User: The target is the sulfur relay protein DsrH from Shewanella: MILHLIQQSPNQDRALACCLPFVQNHDTIMLLGDSINALLLAEWQNRLQPLNVRMLTVDVQARGLTQRLSHCTQISYQEFVSLSLNHSKVISW

The starting binder is a nanobody, numbered sequentially along its chain: ELQLVESGGGLVQAGGSLTVSCAASGRLSDAVANGWSRQAPGKERELVAVIYRDDSLQYADTVKGRFTISRDNAKNTLYLQMNSLKPEDTAMYYCAAIRKGSEIRPYWGQGTQVTVSG

Structure prediction before any mutation:
């Protein structure tokens, strides 16, 4: 199981687009910082819908997206630590 | 760079006890979290125990009441005391440190084997 970290939105770089072909069934995508803005785009909502996606509640709140991303799985920093320790590998894109 | 070296693994009878240790080359007190994970042959790595910088603790349900994580900041050593060991506890045990920063990427040791017979 691989934890994929994405820190930039698709408008800023190609990290998320380059990551997706390497995501396996049990892998997790962790959206950090501005990358959560990807889920404001219908294309990316559709591409990410079948995948295990997580984001930080603090990142959502800091960007004023609490209502718009309320349907997404949001986690605390301690839950992020636990997630990283449950994956054998962490890759930053 | 931070290096982690586990020790104290071995063969132990079911119902027995064992303590594994993790020596760090840098200050463990600088980590956001220190922990133990384990991996049995053919299985995914799983969290066993975490101690956070504020000394709060987290345990996997499968080890609660049997295992105790502790940290000695003066010796830069992380411990896992394992009691009432079962054959299903057989695994490679890995020490981890998560350093301060925006990116959570654990530093892992090479692991120490714990084998529970009987």
């Amino acid at each position: 199981m691989i934890l994929h970290l994405i820190q930039q939105s698709p408008n800023q770089d190609r990290a998320l687009a380059c990551c997706l072909p390497f995501v396996q069934n049990h892998d997790t995508i962790m959206l950090l910082g501005d990358s959560i803005n990807a889920l404001l785009l219908a294309e990316w909502q559709n591409r990410l819908q079948p995948l295990n996606v997580r984001m930080l509640t603090v990142d959502v709140q800091a960007r004023g997206l609490t209502q718009r991303l309320s349907h997404c799985t949001q986690i605390s920093y301690q839950e992020f630590v636990s997630l990283s320790l449950n994956h054998s590998k962490v890759i930053s894109w | 760079e931070l290096q982690l070296v586990e020790s104290g693994g071995g063969l132990v009878q079911a119902g027995g006890s064992l303590t594994v240790s993790c020596a760090a080359s840098g200050r463990l007190s600088d980590a956001v979290a220190n922990g133990w994970s384990r991996q049995a042959p053919g299985k995914e790595r799983e969290l066993v125990a975490v101690i956070y910088r504020d000394d709060s603790l987290q345990y996997a349900d499968t080890v609660k009441g049997r295992f105790t994580i502790s940290r000695d900041n003066a010796k830069n050593t992380l411990y896992l005391q394992m009691n009432s060991l079962k054959p299903e506890d057989t695994a490679m045990y890995y020490c981890a440190a998560i350093r301060k920063g925006s990116e959570i990427r654990p530093y892992w040791g090479q692991g120490t084997q714990v084998t529970v017979s009987g």

Reply: Every structure and every effect on binding here is a computed prediction, not a measurement.

User: The first design makes the swaps Y52P and E103S. Binder Tyr52 in CDR2 rests on target Gln78 and Val81 and hydrogen-bonds to the Gln78 backbone, while Glu103 in CDR3 hydrogen-bonds to target Ser92. True or false: the pair would cost some binding.

Reply: True, predicted binding is reduced. No reliable pose emerges. Proline removes the aromatic ring and constrains the backbone, which may matter, but either swap could be responsible.

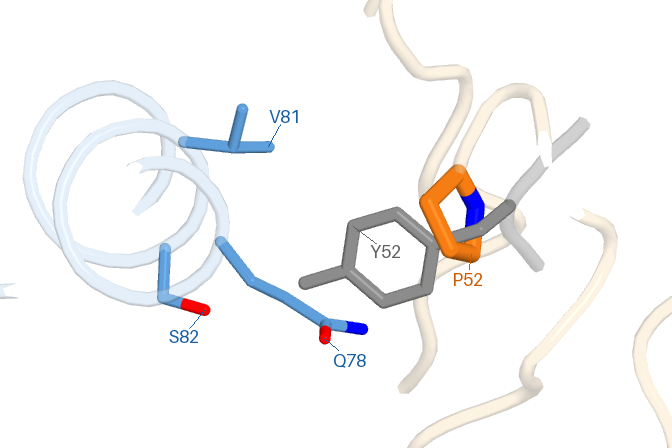
Y52P beside target Gln78, Val81 and Ser82, with the old side chain gray, the new one orange and target residues blue. Each close-up shows one of several predicted models, with close polar atoms joined by dashes; the text goes by what most predictions agree on, which may be fewer bonds.

User: In CDR3, Ile104 lies against target Tyr77 and Phe80, and Arg105 grazes target Val90. Is binding gained or reduced with I104L and R105Q?

Reply: Neither; it is predicted to stay about the same, so the starting design remains the parent sequence. Leu104 keeps Phe80 but loses Tyr77, and Gln105 settles against Val90. These small changes may offset each other.

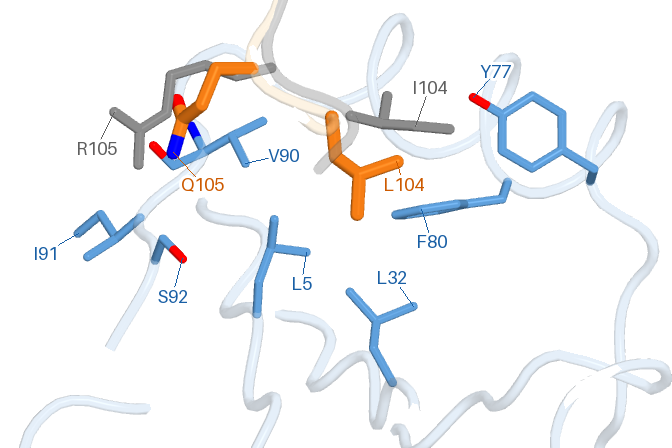
I104L and R105Q near target Tyr77, Phe80 and Val90.

User: Ala96 in CDR3 just reaches target Leu85, and Ile104 meets target Tyr77 and Phe80. Do A96M and I104V leave the target bound more firmly than the parent sequence does?

Reply: No, less firmly, by prediction. The binder's placement becomes uncertain. Methionine may crowd Leu85, or the shorter valine may cover the aromatic rings less well.

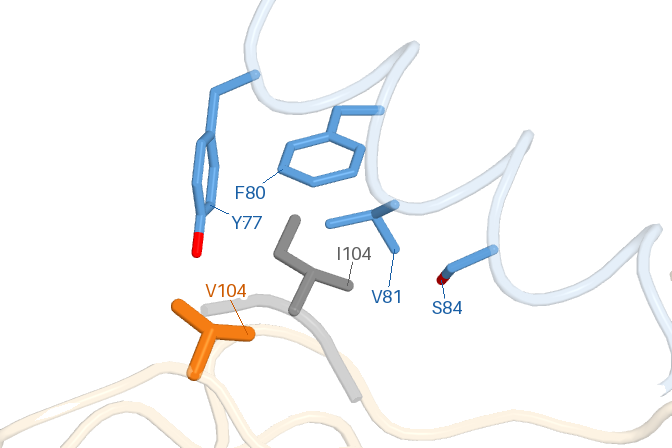
An overlay of I104V near target Tyr77 and Phe80.

User: Gln58 in CDR2 hydrogen-bonds to target Ser82, and binder Ala96 brushes target Leu85. Does binding survive Q58V with A96I intact?

Reply: No, modelled binding weakens, with no dependable pose. Valine's side chain cannot form that hydrogen bond, and a bulkier residue at 96 may again fit poorly.

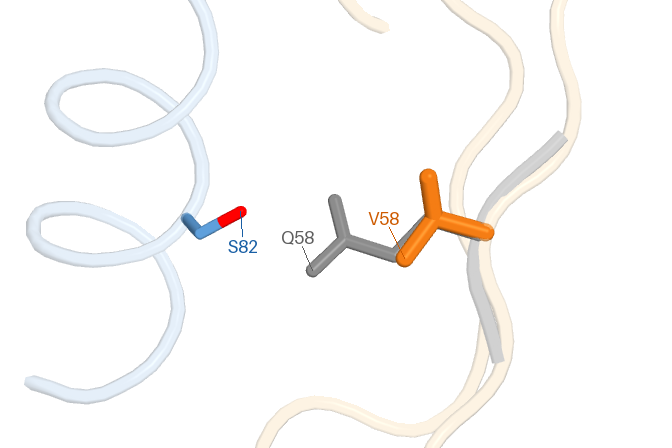
An overlay of Q58V beside target Ser82.

User: Ser56 in CDR2 skims target Gln78, and Ile98 in CDR3 sits on target Val81 and Leu85. Assuming a design with S56T and I98W were built, would it beat the parent sequence?

Reply: Probably not; it is expected to fall short. Its contacts are unresolved, but tryptophan may be too large for the spot isoleucine fills.

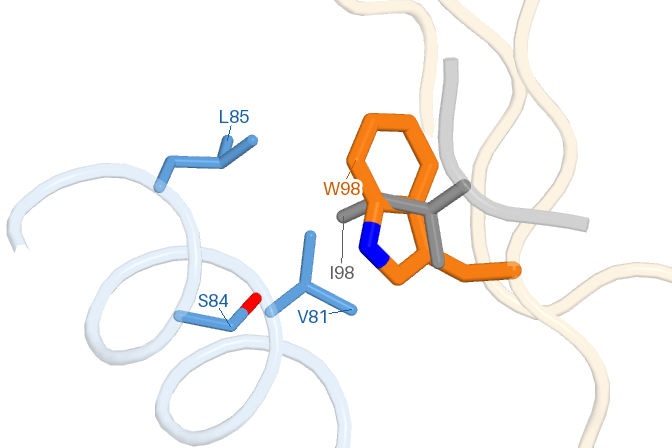
I98W near target Val81, Ser84 and Leu85.

User: Binder Glu103 hydrogen-bonds to target Ser92, and binder Arg105 lightly touches target Val90. Describe the change in predicted affinity from E103N and R105W.

Reply: Predicted affinity falls, and no clear binding arrangement appears. The shorter asparagine might miss Ser92 without adding useful packing, or the large tryptophan might disturb the loop.

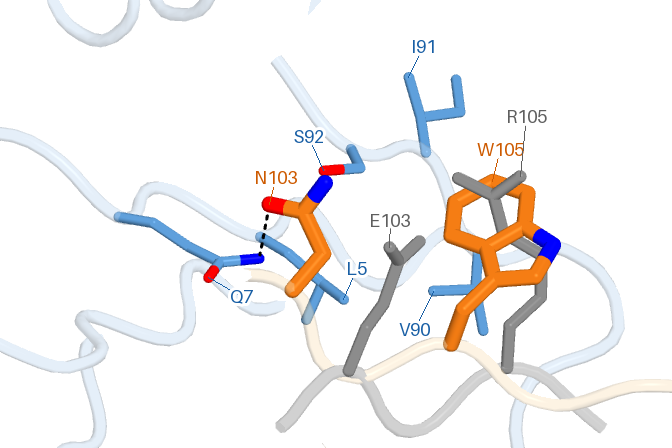
E103N and R105W near target Gln7, Val90 and Ser92.

User: Binder Ser56 and Arg105 make only glancing contact with target Gln78 and Val90, respectively. True or false: S56N with R105L would cost some binding.

Reply: False; predicted binding is retained at about the same level, and the parent sequence stays. Asn56 still only skims Gln78, while Leu105 rests on Val90. As with glutamine at 105, that closer contact brings no evident gain.

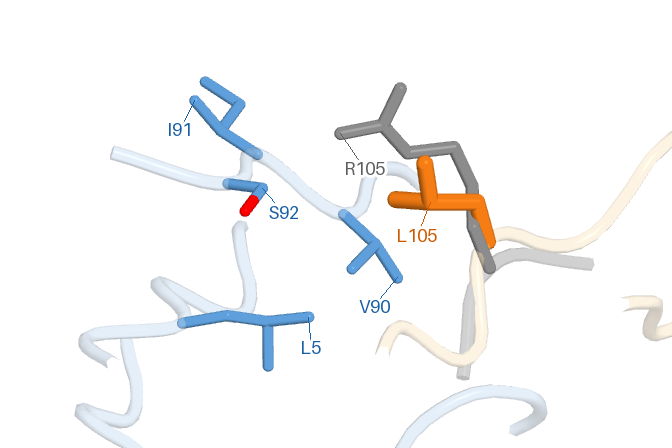
R105L near target Val90, Ile91 and Ser92.

User: Binder Ile98 covers target Val81 and Leu85, and Pro106 in CDR3 lies on target Ser84, Leu85 and Val90. Is binding gained or reduced with I98T and P106G?

Reply: Reduced, in the prediction, and the pose is uncertain. Both swaps remove nonpolar surface from a largely hydrophobic patch, and glycine may also loosen CDR3.

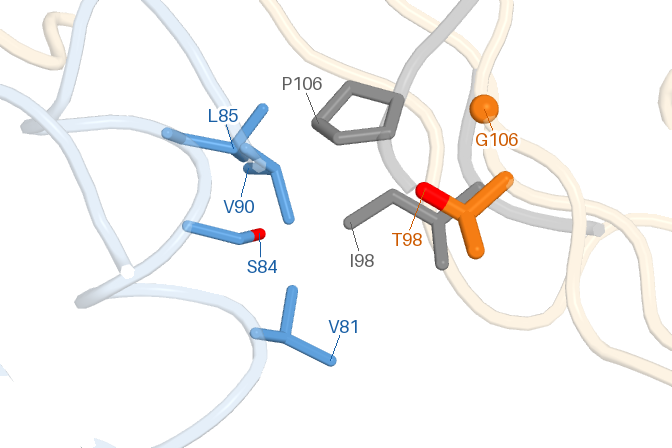
An overlay of I98T and P106G near target Val81, Leu85 and Val90.

User: Binder Tyr52 contacts target Gln78 and Val81, and binder Ile98 contacts target Val81 and Leu85. I'm curious whether Y52R with I98W holds the target more firmly.

Reply: No, the computed hold is less firm. The binder cannot be placed reliably. A positive charge near Val81 could be unfavorable, as could the bulk of tryptophan, but their effects cannot be separated.

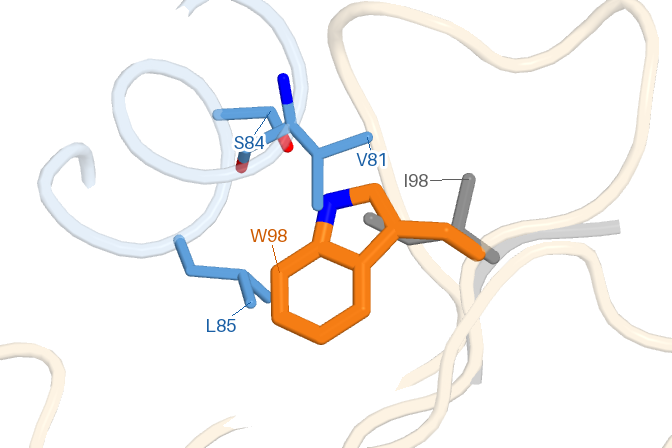
An overlay of I98W near target Val81, Ser84 and Leu85.

User: Binder Glu103 hydrogen-bonds to target Ser92, and binder Pro106 meets target Ser84, Leu85 and Val90. Does binding survive E103I with P106V intact?

Reply: Yes, and predicted binding improves greatly, making this the parent sequence. Ile103 lies against target Gln7, and Val106 keeps only Val90. Elsewhere, binder Ala33 and Val50 now meet target Val81, and binder Ala96 closes onto target Leu85. Binder Glu44 and Tyr52 lose their hydrogen bonds to the backbones of target Met1 and Gln78.

Removing a charge and a rigid proline may let CDR3 reseat and draw the hydrophobic surfaces together, though neither swap can be credited alone.

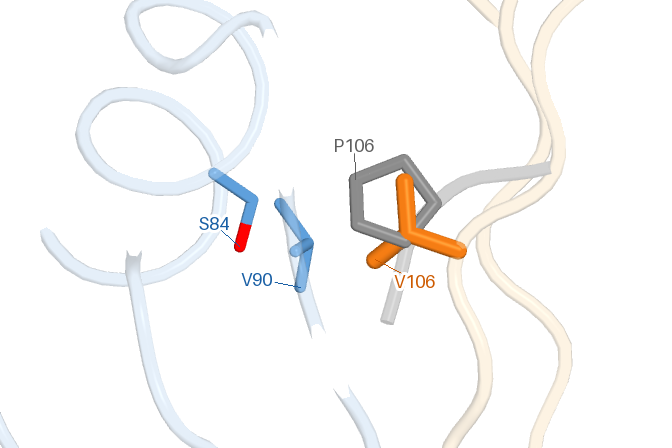
An overlay of P106V near target Ser84 and Val90.

User: Binder Ile98 sits on target Val81 and Leu85, and binder Ile103 on target Gln7. If built, would a design with I98S and I103S beat the new parent sequence?

Reply: Probably not; it is predicted to fall far short, with no trustworthy pose. Small, polar serines probably cannot replace the packing that the isoleucines supply.

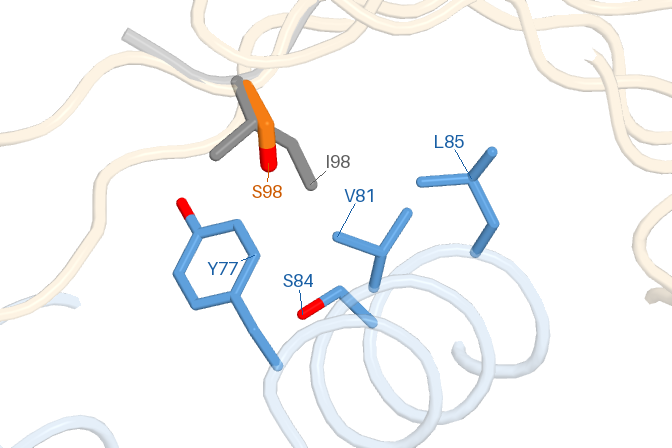
An overlay of I98S near target Val81 and Leu85.

User: Binder Tyr52 rests on target Gln78 and Val81. Binder Ile104 now touches target Leu32 and Phe80, and its backbone hydrogen-bonds to target Gln7 and Ser92. Describe how Y52D and I104V change predicted affinity.

Reply: Predicted affinity falls sharply. Val104 keeps the same contacts, but Asp52 makes no lasting contact, and binder Gln58 loses its hydrogen bond to target Ser82. That suggests a short, charged residue is a poor substitute for the ring beside Val81, although valine may contribute to the loss.

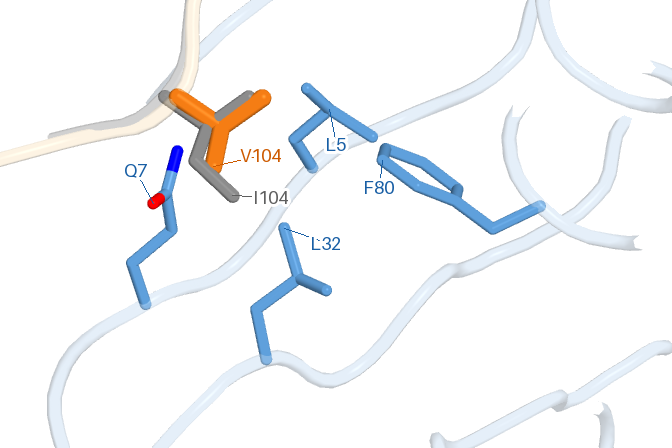
I104V near target Gln7, Leu32 and Phe80.

User: Leu28 in CDR1 has no consistent target contact, while binder Ile104 lies against target Leu32 and Phe80. True or false: L28M with I104L would cost some binding.

Reply: False; computed binding is roughly unchanged, and neither swap is carried forward. Leu104 loses Leu32 but keeps Phe80 and the backbone bonds to target Gln7 and Ser92, which may be enough. Met28 likewise has no regular partner on the target.

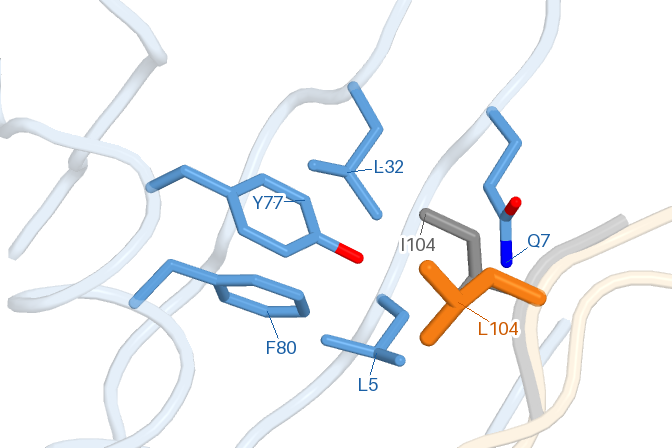
I104L near target Gln7, Leu32, Tyr77 and Phe80.

User: Gly35 in CDR1 just reaches target Leu85, and binder Arg105 now grazes target Ser92. Is binding gained or reduced with G35I and R105N?

Reply: Greatly reduced, by prediction. No convincing pose remains. Glycine has no side chain, so isoleucine may overfill the space by Leu85, though this design does not separate the swaps.

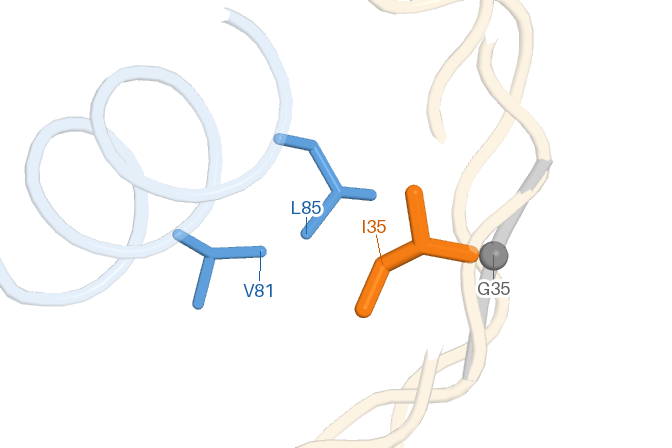
An overlay of G35I near target Val81 and Leu85.

User: Binder Gln58 hydrogen-bonds to target Ser82, and binder Arg105 brushes target Ser92. Do Q58Y and R105N leave the target bound more firmly?

Reply: No, it is expected to be bound less firmly. Asn105 gains a hydrogen bond to Ser92, but Tyr58 finds no stable contact, and binder Ala96 comes off target Leu85. The losses seem to outweigh the new bond. Since Asn105 permits a defined pose here, G35I looks the likelier cause of the previous design's larger drop.

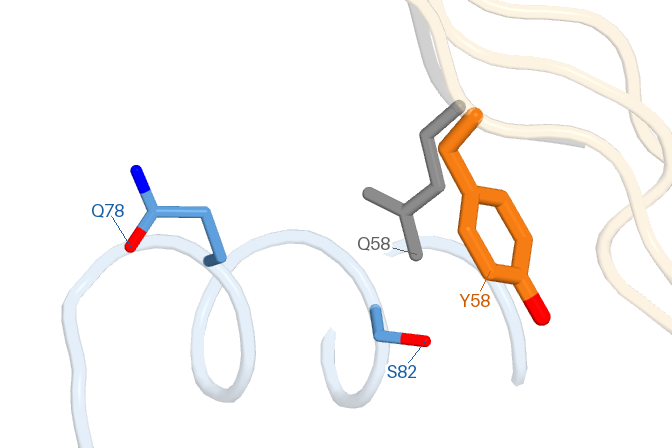
Q58Y near target Gln78 and Ser82.

User: Ala33 in CDR1 touches target Val81, and binder Ile104 meets target Leu32 and Phe80. Does binding survive A33V with I104L intact?

Reply: Yes, and modelled binding improves, so this becomes the parent sequence. Val33 stays on Val81, and Leu104 keeps Phe80 and its backbone bonds while losing Leu32. Binder Leu47 gains target Val81 and binder Tyr52 gains target Tyr77, whereas binder Val32 leaves Tyr77 and binder Ile98 leaves Val81.

I104L makes little difference alongside L28M, so A33V is the likelier contributor, perhaps because its extra methyl groups fill space around Val81.

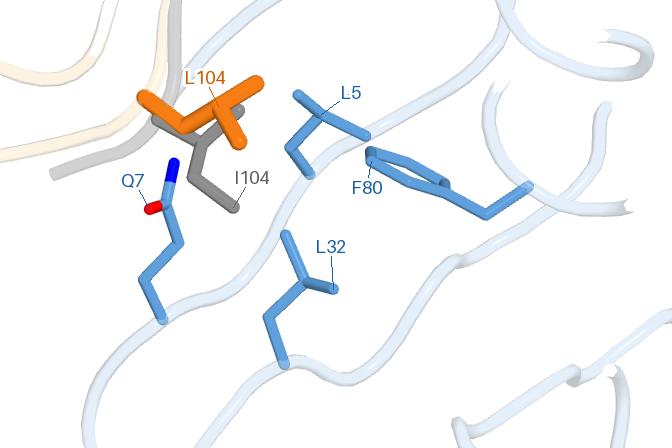
I104L near target Leu5, Gln7, Leu32 and Phe80.

User: Binder Tyr52 now rests on target Tyr77 and Val81, and Ser102 in CDR3 has no persistent target contact. Assuming a design with Y52F and S102G were built, would it beat the parent sequence?

Reply: Probably not; predicted binding falls far short, and the pose is unreliable. The contacts do not explain so large a loss, since phenylalanine keeps the ring. The missing hydroxyl or a more flexible CDR3 could be involved.

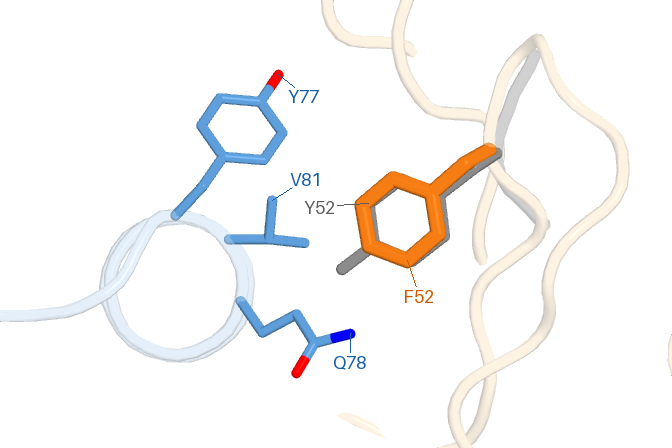
Y52F near target Tyr77, Gln78 and Val81.

User: Which design is best overall?

Reply: The one carrying A33V, E103I, I104L and P106V, which has a confidently modelled interface and is predicted to bind far better than the start: ELQLVESGGGLVQAGGSLTVSCAASGRLSDAVVNGWSRQAPGKERELVAVIYRDDSLQYADTVKGRFTISRDNAKNTLYLQMNSLKPEDTAMYYCAAIRKGSILRVYWGQGTQVTVSG

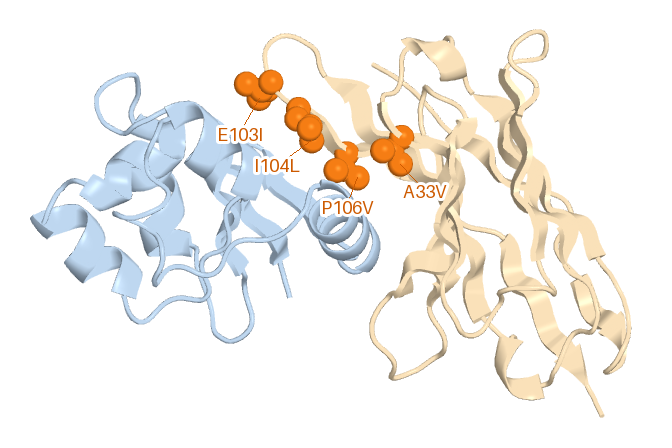
The whole final complex, with the target pale blue, the binder pale orange and the side chains that differ from the start as orange spheres.

User: What does this target want from a binder?

Reply: The predictions favor closely fitted hydrophobic cover over the target helix bearing Tyr77, Phe80, Val81 and Leu85. Binder Val33, Leu47, Val50 and Tyr52 surround Val81, while binder Leu47, Ala96, Ile98 and Trp108 surround Leu85.

In CDR3, they favor medium-sized aliphatic side chains: Ile103 against target Gln7 and Ser92, Leu104 against target Phe80, and Val106 against target Val90. Hydrogen bonds border this packing, from binder Gln58 to target Ser82, binder Ser37 to the target Leu85 backbone, the binder Leu47 backbone to target Asn86, and the binder Leu104 backbone to target Gln7 and Ser92.

Because the swaps come in pairs, the cautions for individual binder positions are inferences. The predictions favor keeping Tyr52 and Gln58 and leaving positions 35 and 96 small. They disfavor tryptophan or small polar residues at 98, small polar residues at 103, valine at 104, and new glycines in CDR3.